Q: The target is a transcriptional repressor from Mesorhizobium sp.

Target sequence: MPRRNQQLVLGALARSERPMGAYELLELLRQEGLRSPLQIYRALDRLIEEGLVHRIESLSAFALCVHSECTHGRAAFAICANCGRASEVHDPALERVLRRIARRQGFRTKSATVELSGLCEACAHA

Starting binder: SASRQAEALIRQAERYKKEGMSSSDRESALSELFDGFSEIDWSKLPSSLKRRVVRAIREVYAAA

Predicted structure:
Amino acid sequence: MPRRNQQLVLGALARSERPMGAYELLELLRQEGLRSPLQIYRALDRLIEEGLVHRIESLSAFALCVHSECTHGRAAFAICANCGRASEVHDPALERVLRRIARRQGFRTKSATVELSGLCEACAHA
Amino acid sequence: SASRQAEALIRQAERYKKEGMSSSDRESALSELFDGFSEIDWSKLPSSLKRRVVRAIREVYAAA
Repeated sequence: MPRRNQQLVLGALARSERPMGAYELLELLRQEGLRSPLQIYRALDRLIEEGLVHRIESLSAFALCVHSECTHGRAAFAICANCGRASEVHDPALERVLRRIARRQGFRTKSATVELSGLCEACAHA
Repeated sequence: SASRQAEALIRQAERYKKEGMSSSDRESALSELFDGFSEIDWSKLPSSLKRRVVRAIREVYAAA
């Protein structure tokens, strides 16, 4: 059932500190009966539509978007360039700035991703 | 109902988080939470409640 696949994908992402690509998810969930990339992409598309998952564009990977007020496809993440760990960043001021920028351009935003690339605390001190 | 099940699961996850856990207790708690997670009919939940469930489970996973 497609609903079970969504729950399985969501569970896999909940257990991971790193964003996961579609083929990583497929490989991890093969033992649970998911054998087709199409099953993974359908589950991810539905989870993204519901605002529970966000695509990390720089990594072609997917991460949970579970902090409150994650709506309208907007997400921000800090991504460690060394270990790949992604942390959800949330600040209402960021959303206001993005809305203001779009308005100044006459742009109707459907989604937005802000990705910070750098080093997490652990990797910065290694 | 699905909503009642989801809210019960959230309360269970919050209780585990507050109590502190050994590594083996955490594994057992997560197993119970994911069992409950799998029993909920997600098609009947609003997105905000789905998000609360997943957030609650992830916070148990992240607890040291």

A: All structures and binding effects here are model predictions, and experiments might show something different.

Q: Is any binding benefit predicted from K to N at binder position 50?

A: None. It's a predicted liability, so the starting design remains the incumbent. K50, in the binder's third helix, forms a salt bridge with target E50 and rests against target L52. The mutant cannot be placed reliably, perhaps because asparagine lacks lysine's charge and reach.

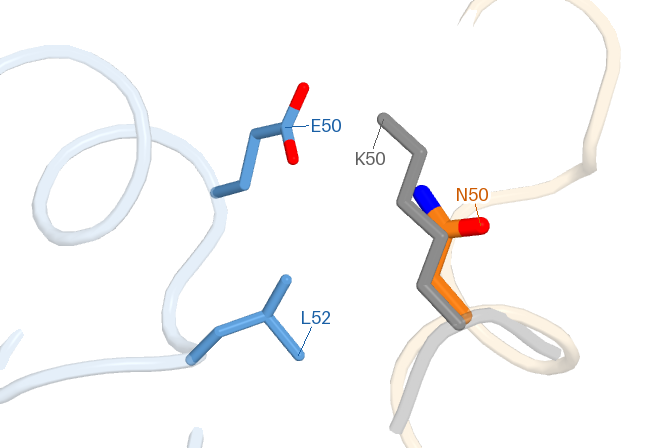
K to N at position 50, laid onto the earlier design's pose near E50 and L52, with the old side chain gray, the new one orange and target residues blue. In every panel, a dashed line is a polar contact in that particular model; some don't hold up in repeat predictions, and the text doesn't count them.

Q: True or false: F to M at position 37 strengthens predicted binding.

A: False; modelled binding gets weaker, and the incumbent stays. F37, in the second helix, lies against target Q7 and L10, and its backbone hydrogen-bonds to Q7. With methionine there is no dependable pose, suggesting that a flexible chain substitutes poorly for the flat ring.

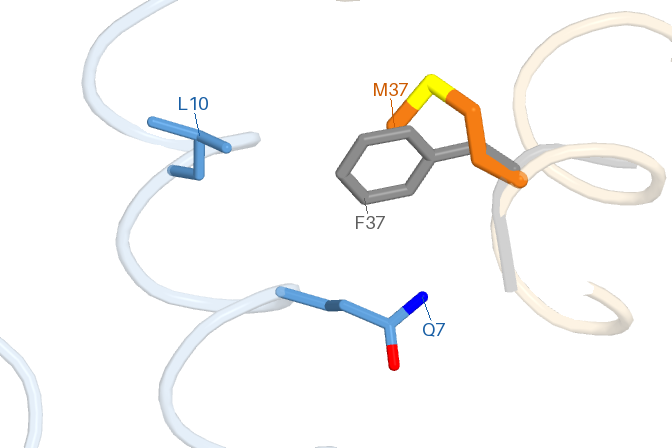
F to M at position 37, laid onto the earlier design's pose near target Q7 and L10.

Q: Would you expect F to Q at position 34, with Y to R at position 61, to help the binder engage the target?

A: No, predicted engagement seems unaffected, and neither is kept. Q34, in the second helix, loses the ring's contact with target G11 but hydrogen-bonds to target R15. R61, in the third, retains tyrosine's bond to the R15 backbone and also touches target E17. The mutations could each be neutral or could offset each other.

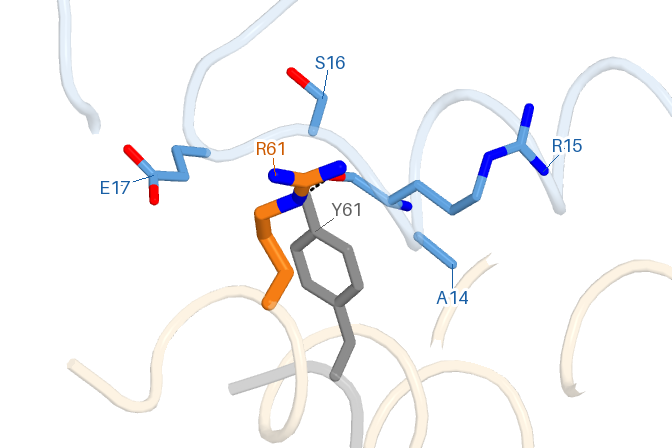
Y to R at position 61, with target A14, R15, S16 and E17.

Q: Is the predicted effect of S to F at position 38 on affinity positive, negative, or null?

A: Positive, and this mutant becomes the incumbent. Serine only grazes target Q7 from the second helix, whereas phenylalanine lies against Q7 and L8, probably burying surface that was left uncovered. Binder R55 also gains a hydrogen bond to the backbone of target V66.

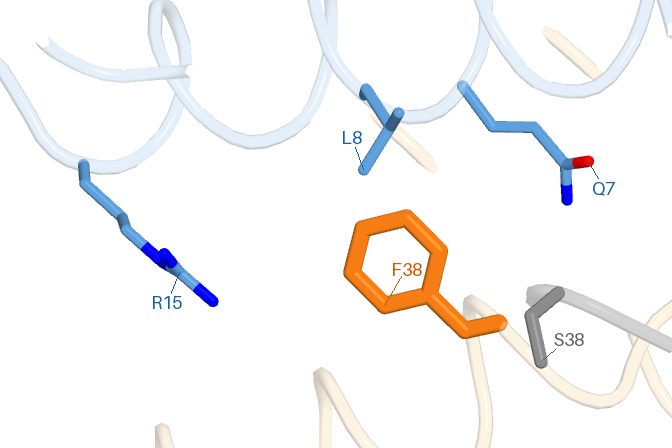
S to F at position 38, with target Q7, L8 and R15.

Q: I need a binder at least as good as the incumbent. With F38 in place, does K to N at position 50 clear that bar?

A: No, it is predicted to fall far short, with no trustworthy pose, and is dropped. Lysine here sits near the like charge of target R3, but its salt bridge to target E50 and contact with L52 apparently outweigh that repulsion.

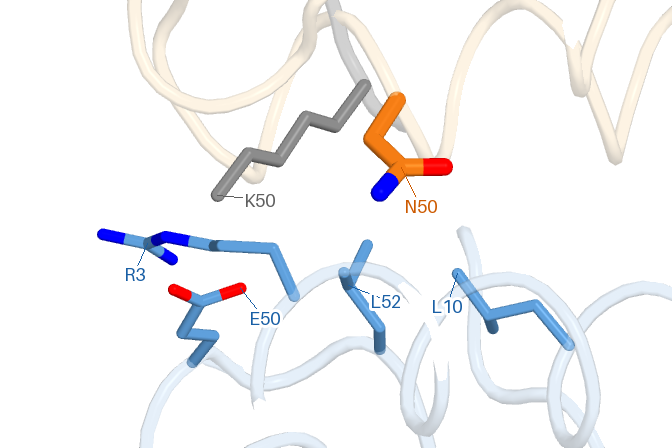
K to N at position 50, laid onto the earlier design's pose near target R3, L10, E50 and L52.

Q: Any binding benefit from Y to R at position 61 by itself?

A: Yes, a predicted benefit, and it joins the incumbent. Tyrosine touches target R15, S16 and E17 and bonds to the R15 backbone. Arginine still touches R15 but bonds to the backbones of A14 and S16. Its flexible, hydrogen-donating side chain may suit the carbonyls where that target helix ends. The earlier tie included Q34 and lacked F38, so either difference could have masked the gain.

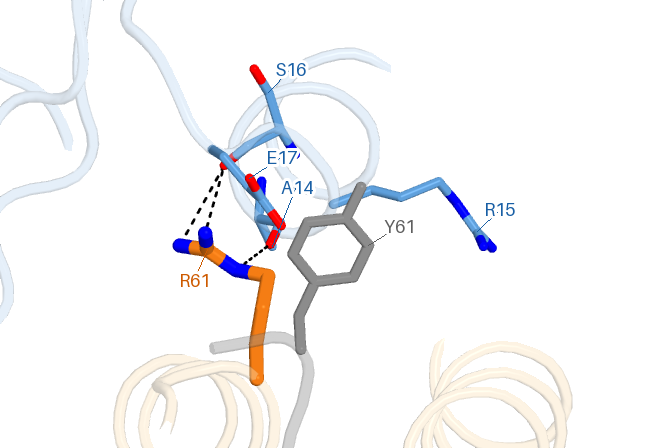
Y to R at position 61, with target A14, R15, S16 and E17.

Q: True or false: F to L at position 37, with R to Y at position 51, strengthens predicted binding.

A: False; modelled binding gets much weaker, and both are discarded. In the incumbent, F37 covers target Q7, L10 and G11, while R51, in the third helix, bonds to the backbone of target E50 and touches L52 and V66. The mutant has no credible placement. Losing the ring, the arginine or both could be responsible.

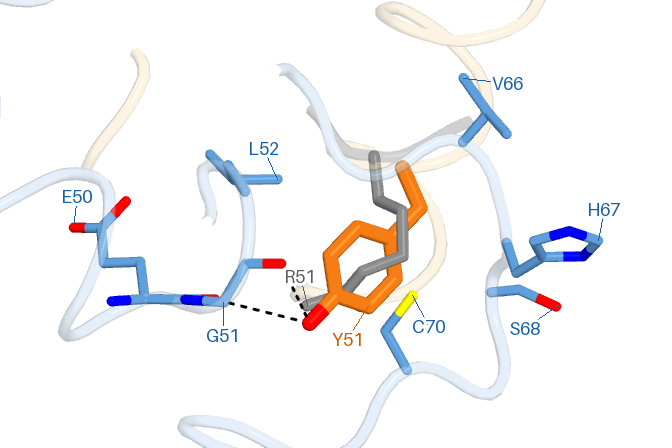
R to Y at position 51, with target E50, G51, L52, V66 and nearby residues.

Q: Would you expect F to Y at position 37 to help engagement?

A: No, predicted engagement seems unaffected, so F37 stays. Tyrosine keeps the contacts with target Q7 and G11 and adds hydrogen bonds to their backbones, but loses L10. Given the results with methionine and leucine, the aromatic ring is probably what matters.

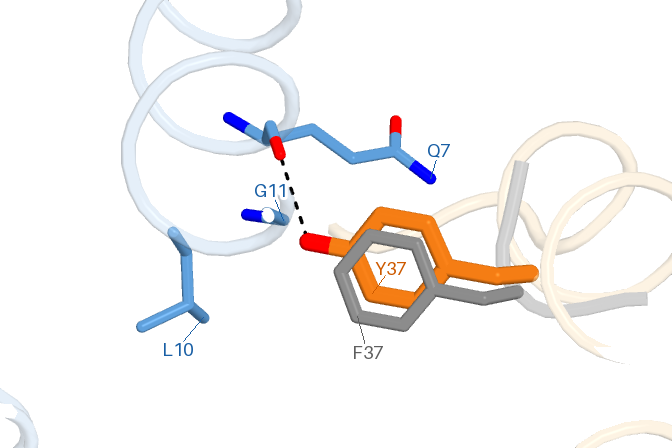
F to Y at position 37, with target Q7, L10 and G11.

Q: Is the predicted effect of I to L at position 40, with R to L at position 51, positive, negative, or null?

A: Strongly negative, and the incumbent holds. Loop residue 40 keeps its backbone hydrogen bond to target Q7. L51 still touches target L52 but loses V66 and the bond to the E50 backbone. That points toward position 51, although neither mutation is tested alone.

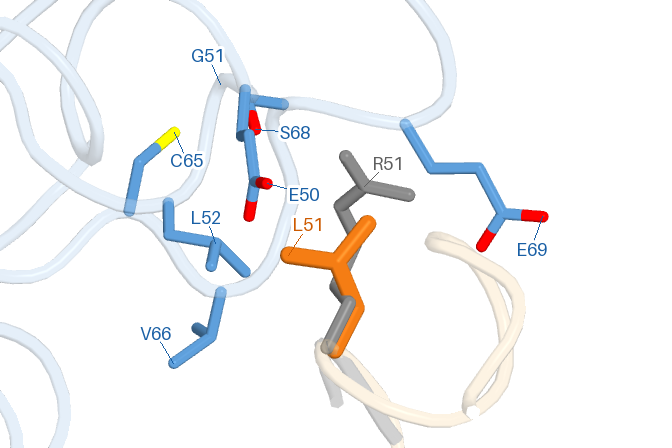
R to L at position 51, with target E50, G51, L52, V66 and nearby residues.

Q: Does V to L at position 54 meet the bar set by the incumbent?

A: Yes, it is predicted to surpass it, and takes over. Both residues reach from the third helix to target L10 and L64, but the larger leucine plausibly fills this hydrophobic patch better. Binder S47 and K50 also settle against target E50, while R51 shifts its hydrogen bond to the backbone of target C65.

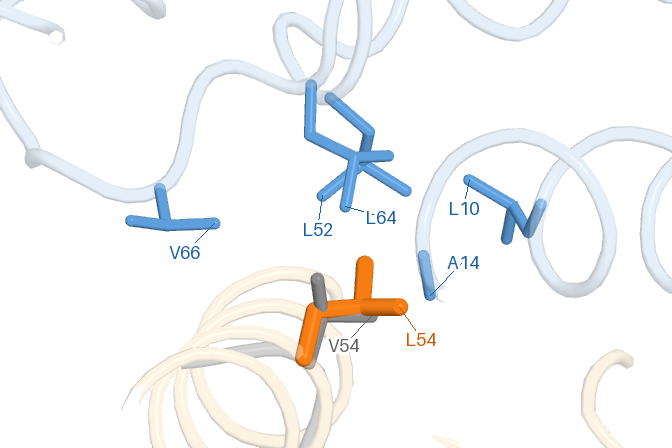
V to L at position 54, with target L10, A14, L52, L64 and V66.

Q: Any binding benefit from L to F at position 54?

A: None. It's a large predicted liability, so L54 stays. The ring keeps target L10 and L64 and adds L52, but binder F37 loses its hold on target Q7, and F34 loses target G11. The extra bulk may pry the second helix away.

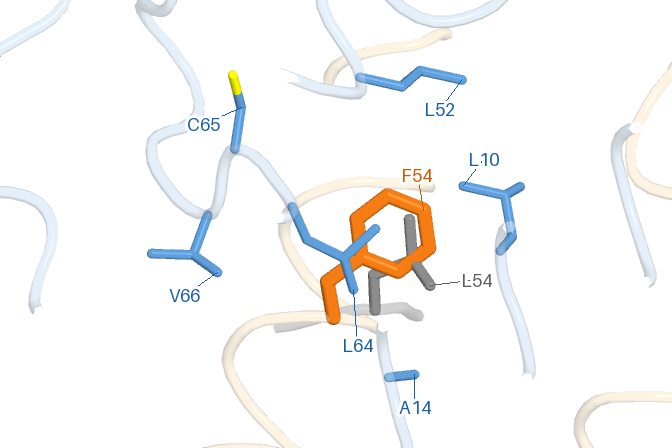
L to F at position 54, with target L10, A14, L52, L64, C65 and V66.

Q: True or false: W to F at position 42, with R to K at position 58, strengthens predicted binding.

A: True, modelled binding improves, and both enter the incumbent. In the loop, F42 keeps tryptophan's contacts with target Q7 and L10 and adds a backbone hydrogen bond to Q7. In the third helix, K58 rests against target L64, which arginine only brushed. The smaller side chains may fit more closely, but neither can be credited separately.

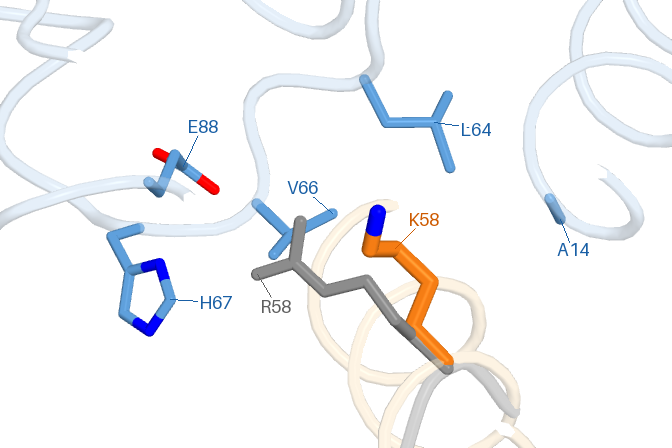
R to K at position 58, with target A14, L64, V66, H67 and E88.

Q: Would you expect E to R at position 39 to help engagement?

A: No, predicted engagement seems unaffected, and E39 stays. Neither residue makes lasting contact with the target from this second-helix site, which probably explains why reversing the charge matters so little.

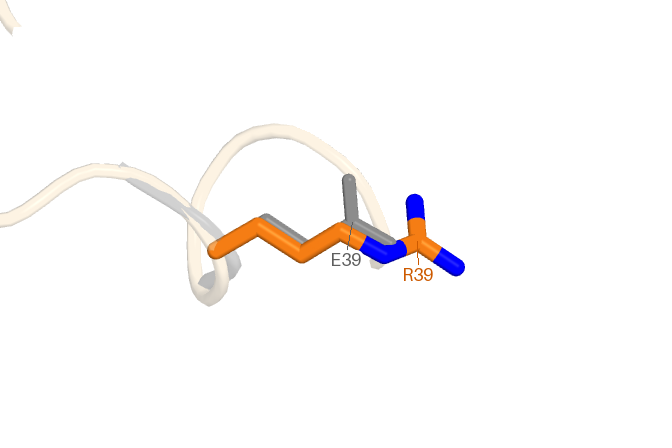
E to R at position 39, with no target residue close enough to draw.

Q: Is the predicted effect of G to D at position 20, with F to M at position 34, positive, negative, or null?

A: Null, and neither is kept. Loop position 20 stays clear of the target either way. M34 retains the contacts with target G11 and R15 but loses A14, while binder E27 gains a salt bridge to R15. Position 34 seems fairly tolerant.

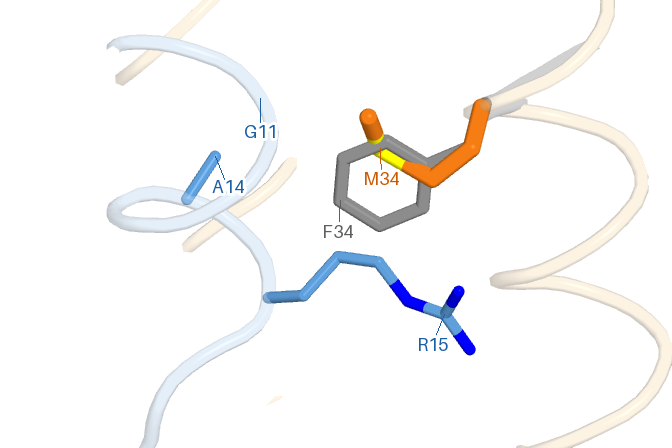
F to M at position 34, with target G11, A14 and R15.

Q: With F42 and K58 in place, does L to F at position 54 at least match the incumbent?

A: No, it is predicted to fall far short and is rejected. Leucine sits against target L10 and L64, while the phenylalanine mutant yields no reliable pose. The site again appears too tight for a ring.

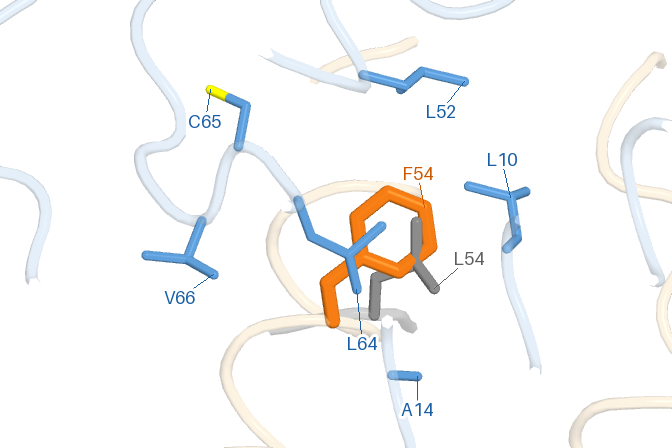
L to F at position 54, with target L10, A14, L52, L64, C65 and V66.

Q: Any binding benefit from S to D at position 31?

A: No predicted benefit, no harm, so S31 stays. Serine makes no steady contact from the second helix, while aspartate forms a salt bridge with target R15. The new contact doesn't show in the outcome, perhaps because water competes for both charges.

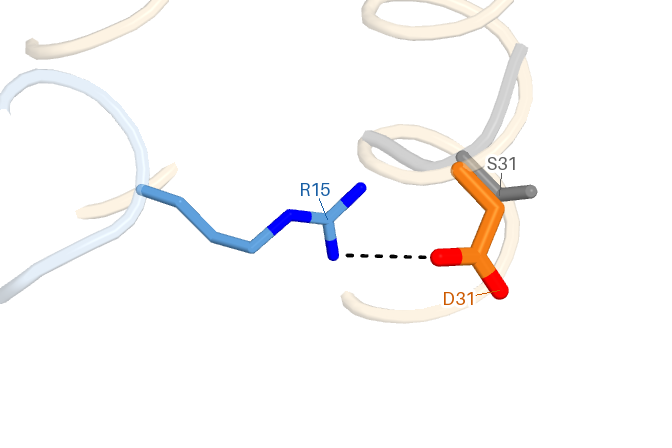
S to D at position 31, with target R15.

Q: True or false: S to I at position 47 strengthens predicted binding.

A: False; modelled binding is essentially unchanged, and S47 stays. Isoleucine, in the third helix, gives up serine's hydrogen bond to target E50 but still touches it and adds L52, which binder R51 loses. These exchanges may roughly cancel.

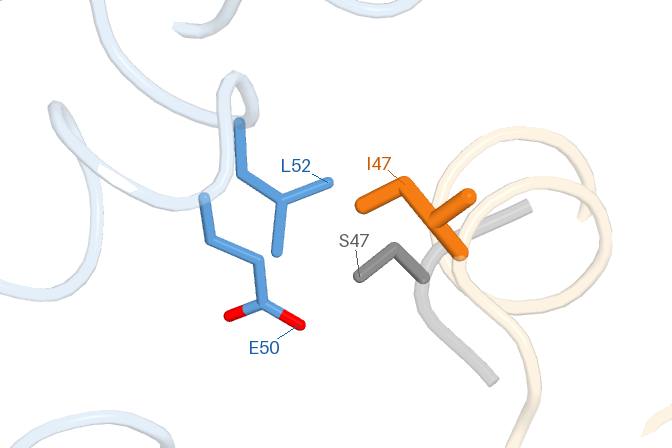
S to I at position 47, with target E50 and L52.

Q: Would you expect K to A at position 44 to help engagement?

A: No, predicted engagement seems unaffected, and the incumbent stands. Neither side chain at this loop position holds a contact with the target, so there is probably little to lose or gain.

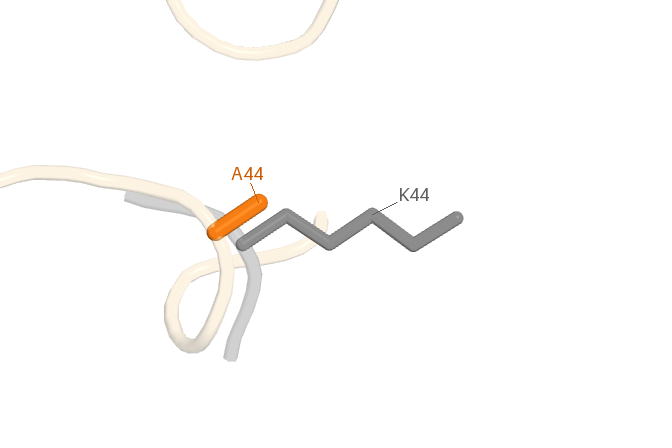
K to A at position 44, with no target residue close enough to draw.

Q: Which design comes out best overall?

A: The incumbent carrying F38, F42, L54, K58 and R61. Its predicted binding is far better than the starting design's, and its interface is modelled with confidence.

Final binder: SASRQAEALIRQAERYKKEGMSSSDRESALSELFDGFFEIDFSKLPSSLKRRVLRAIKEVRAAA

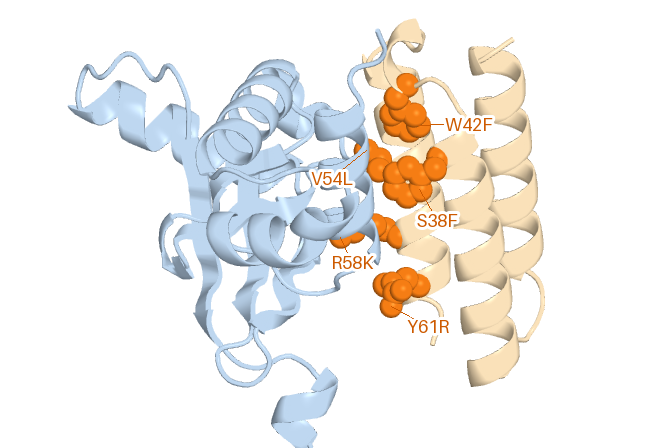
The whole final complex, with the target pale blue, the binder pale orange and the side chains that differ from the start as orange spheres.

Q: What does this target want from a binder?

A: The predictions favor aromatic cover over the target helix bearing Q7, L8, L10 and G11, supplied by binder positions 37, 38 and 42, with backbone hydrogen bonds to Q7. Position 37 accepts phenylalanine or tyrosine. At 54 they favor leucine against target L10 and L64, over both the smaller valine and the bulkier phenylalanine.

Around that core, they favor long, positively charged binder side chains: K50 paired with target E50, R51 and R55 bonding to the target backbone at G51 and V66, K58 against L64, and R61 near R15. The support for R51 and K58 comes from paired mutations, and R55 is never varied.

The predictions argue against asparagine at 50, methionine at 37, phenylalanine at 54 and, less certainly, replacing R51. The changes tried at 20, 31, 34, 39, 44 and 47 bring no computed gain, even where they add a salt bridge or hydrophobic contact.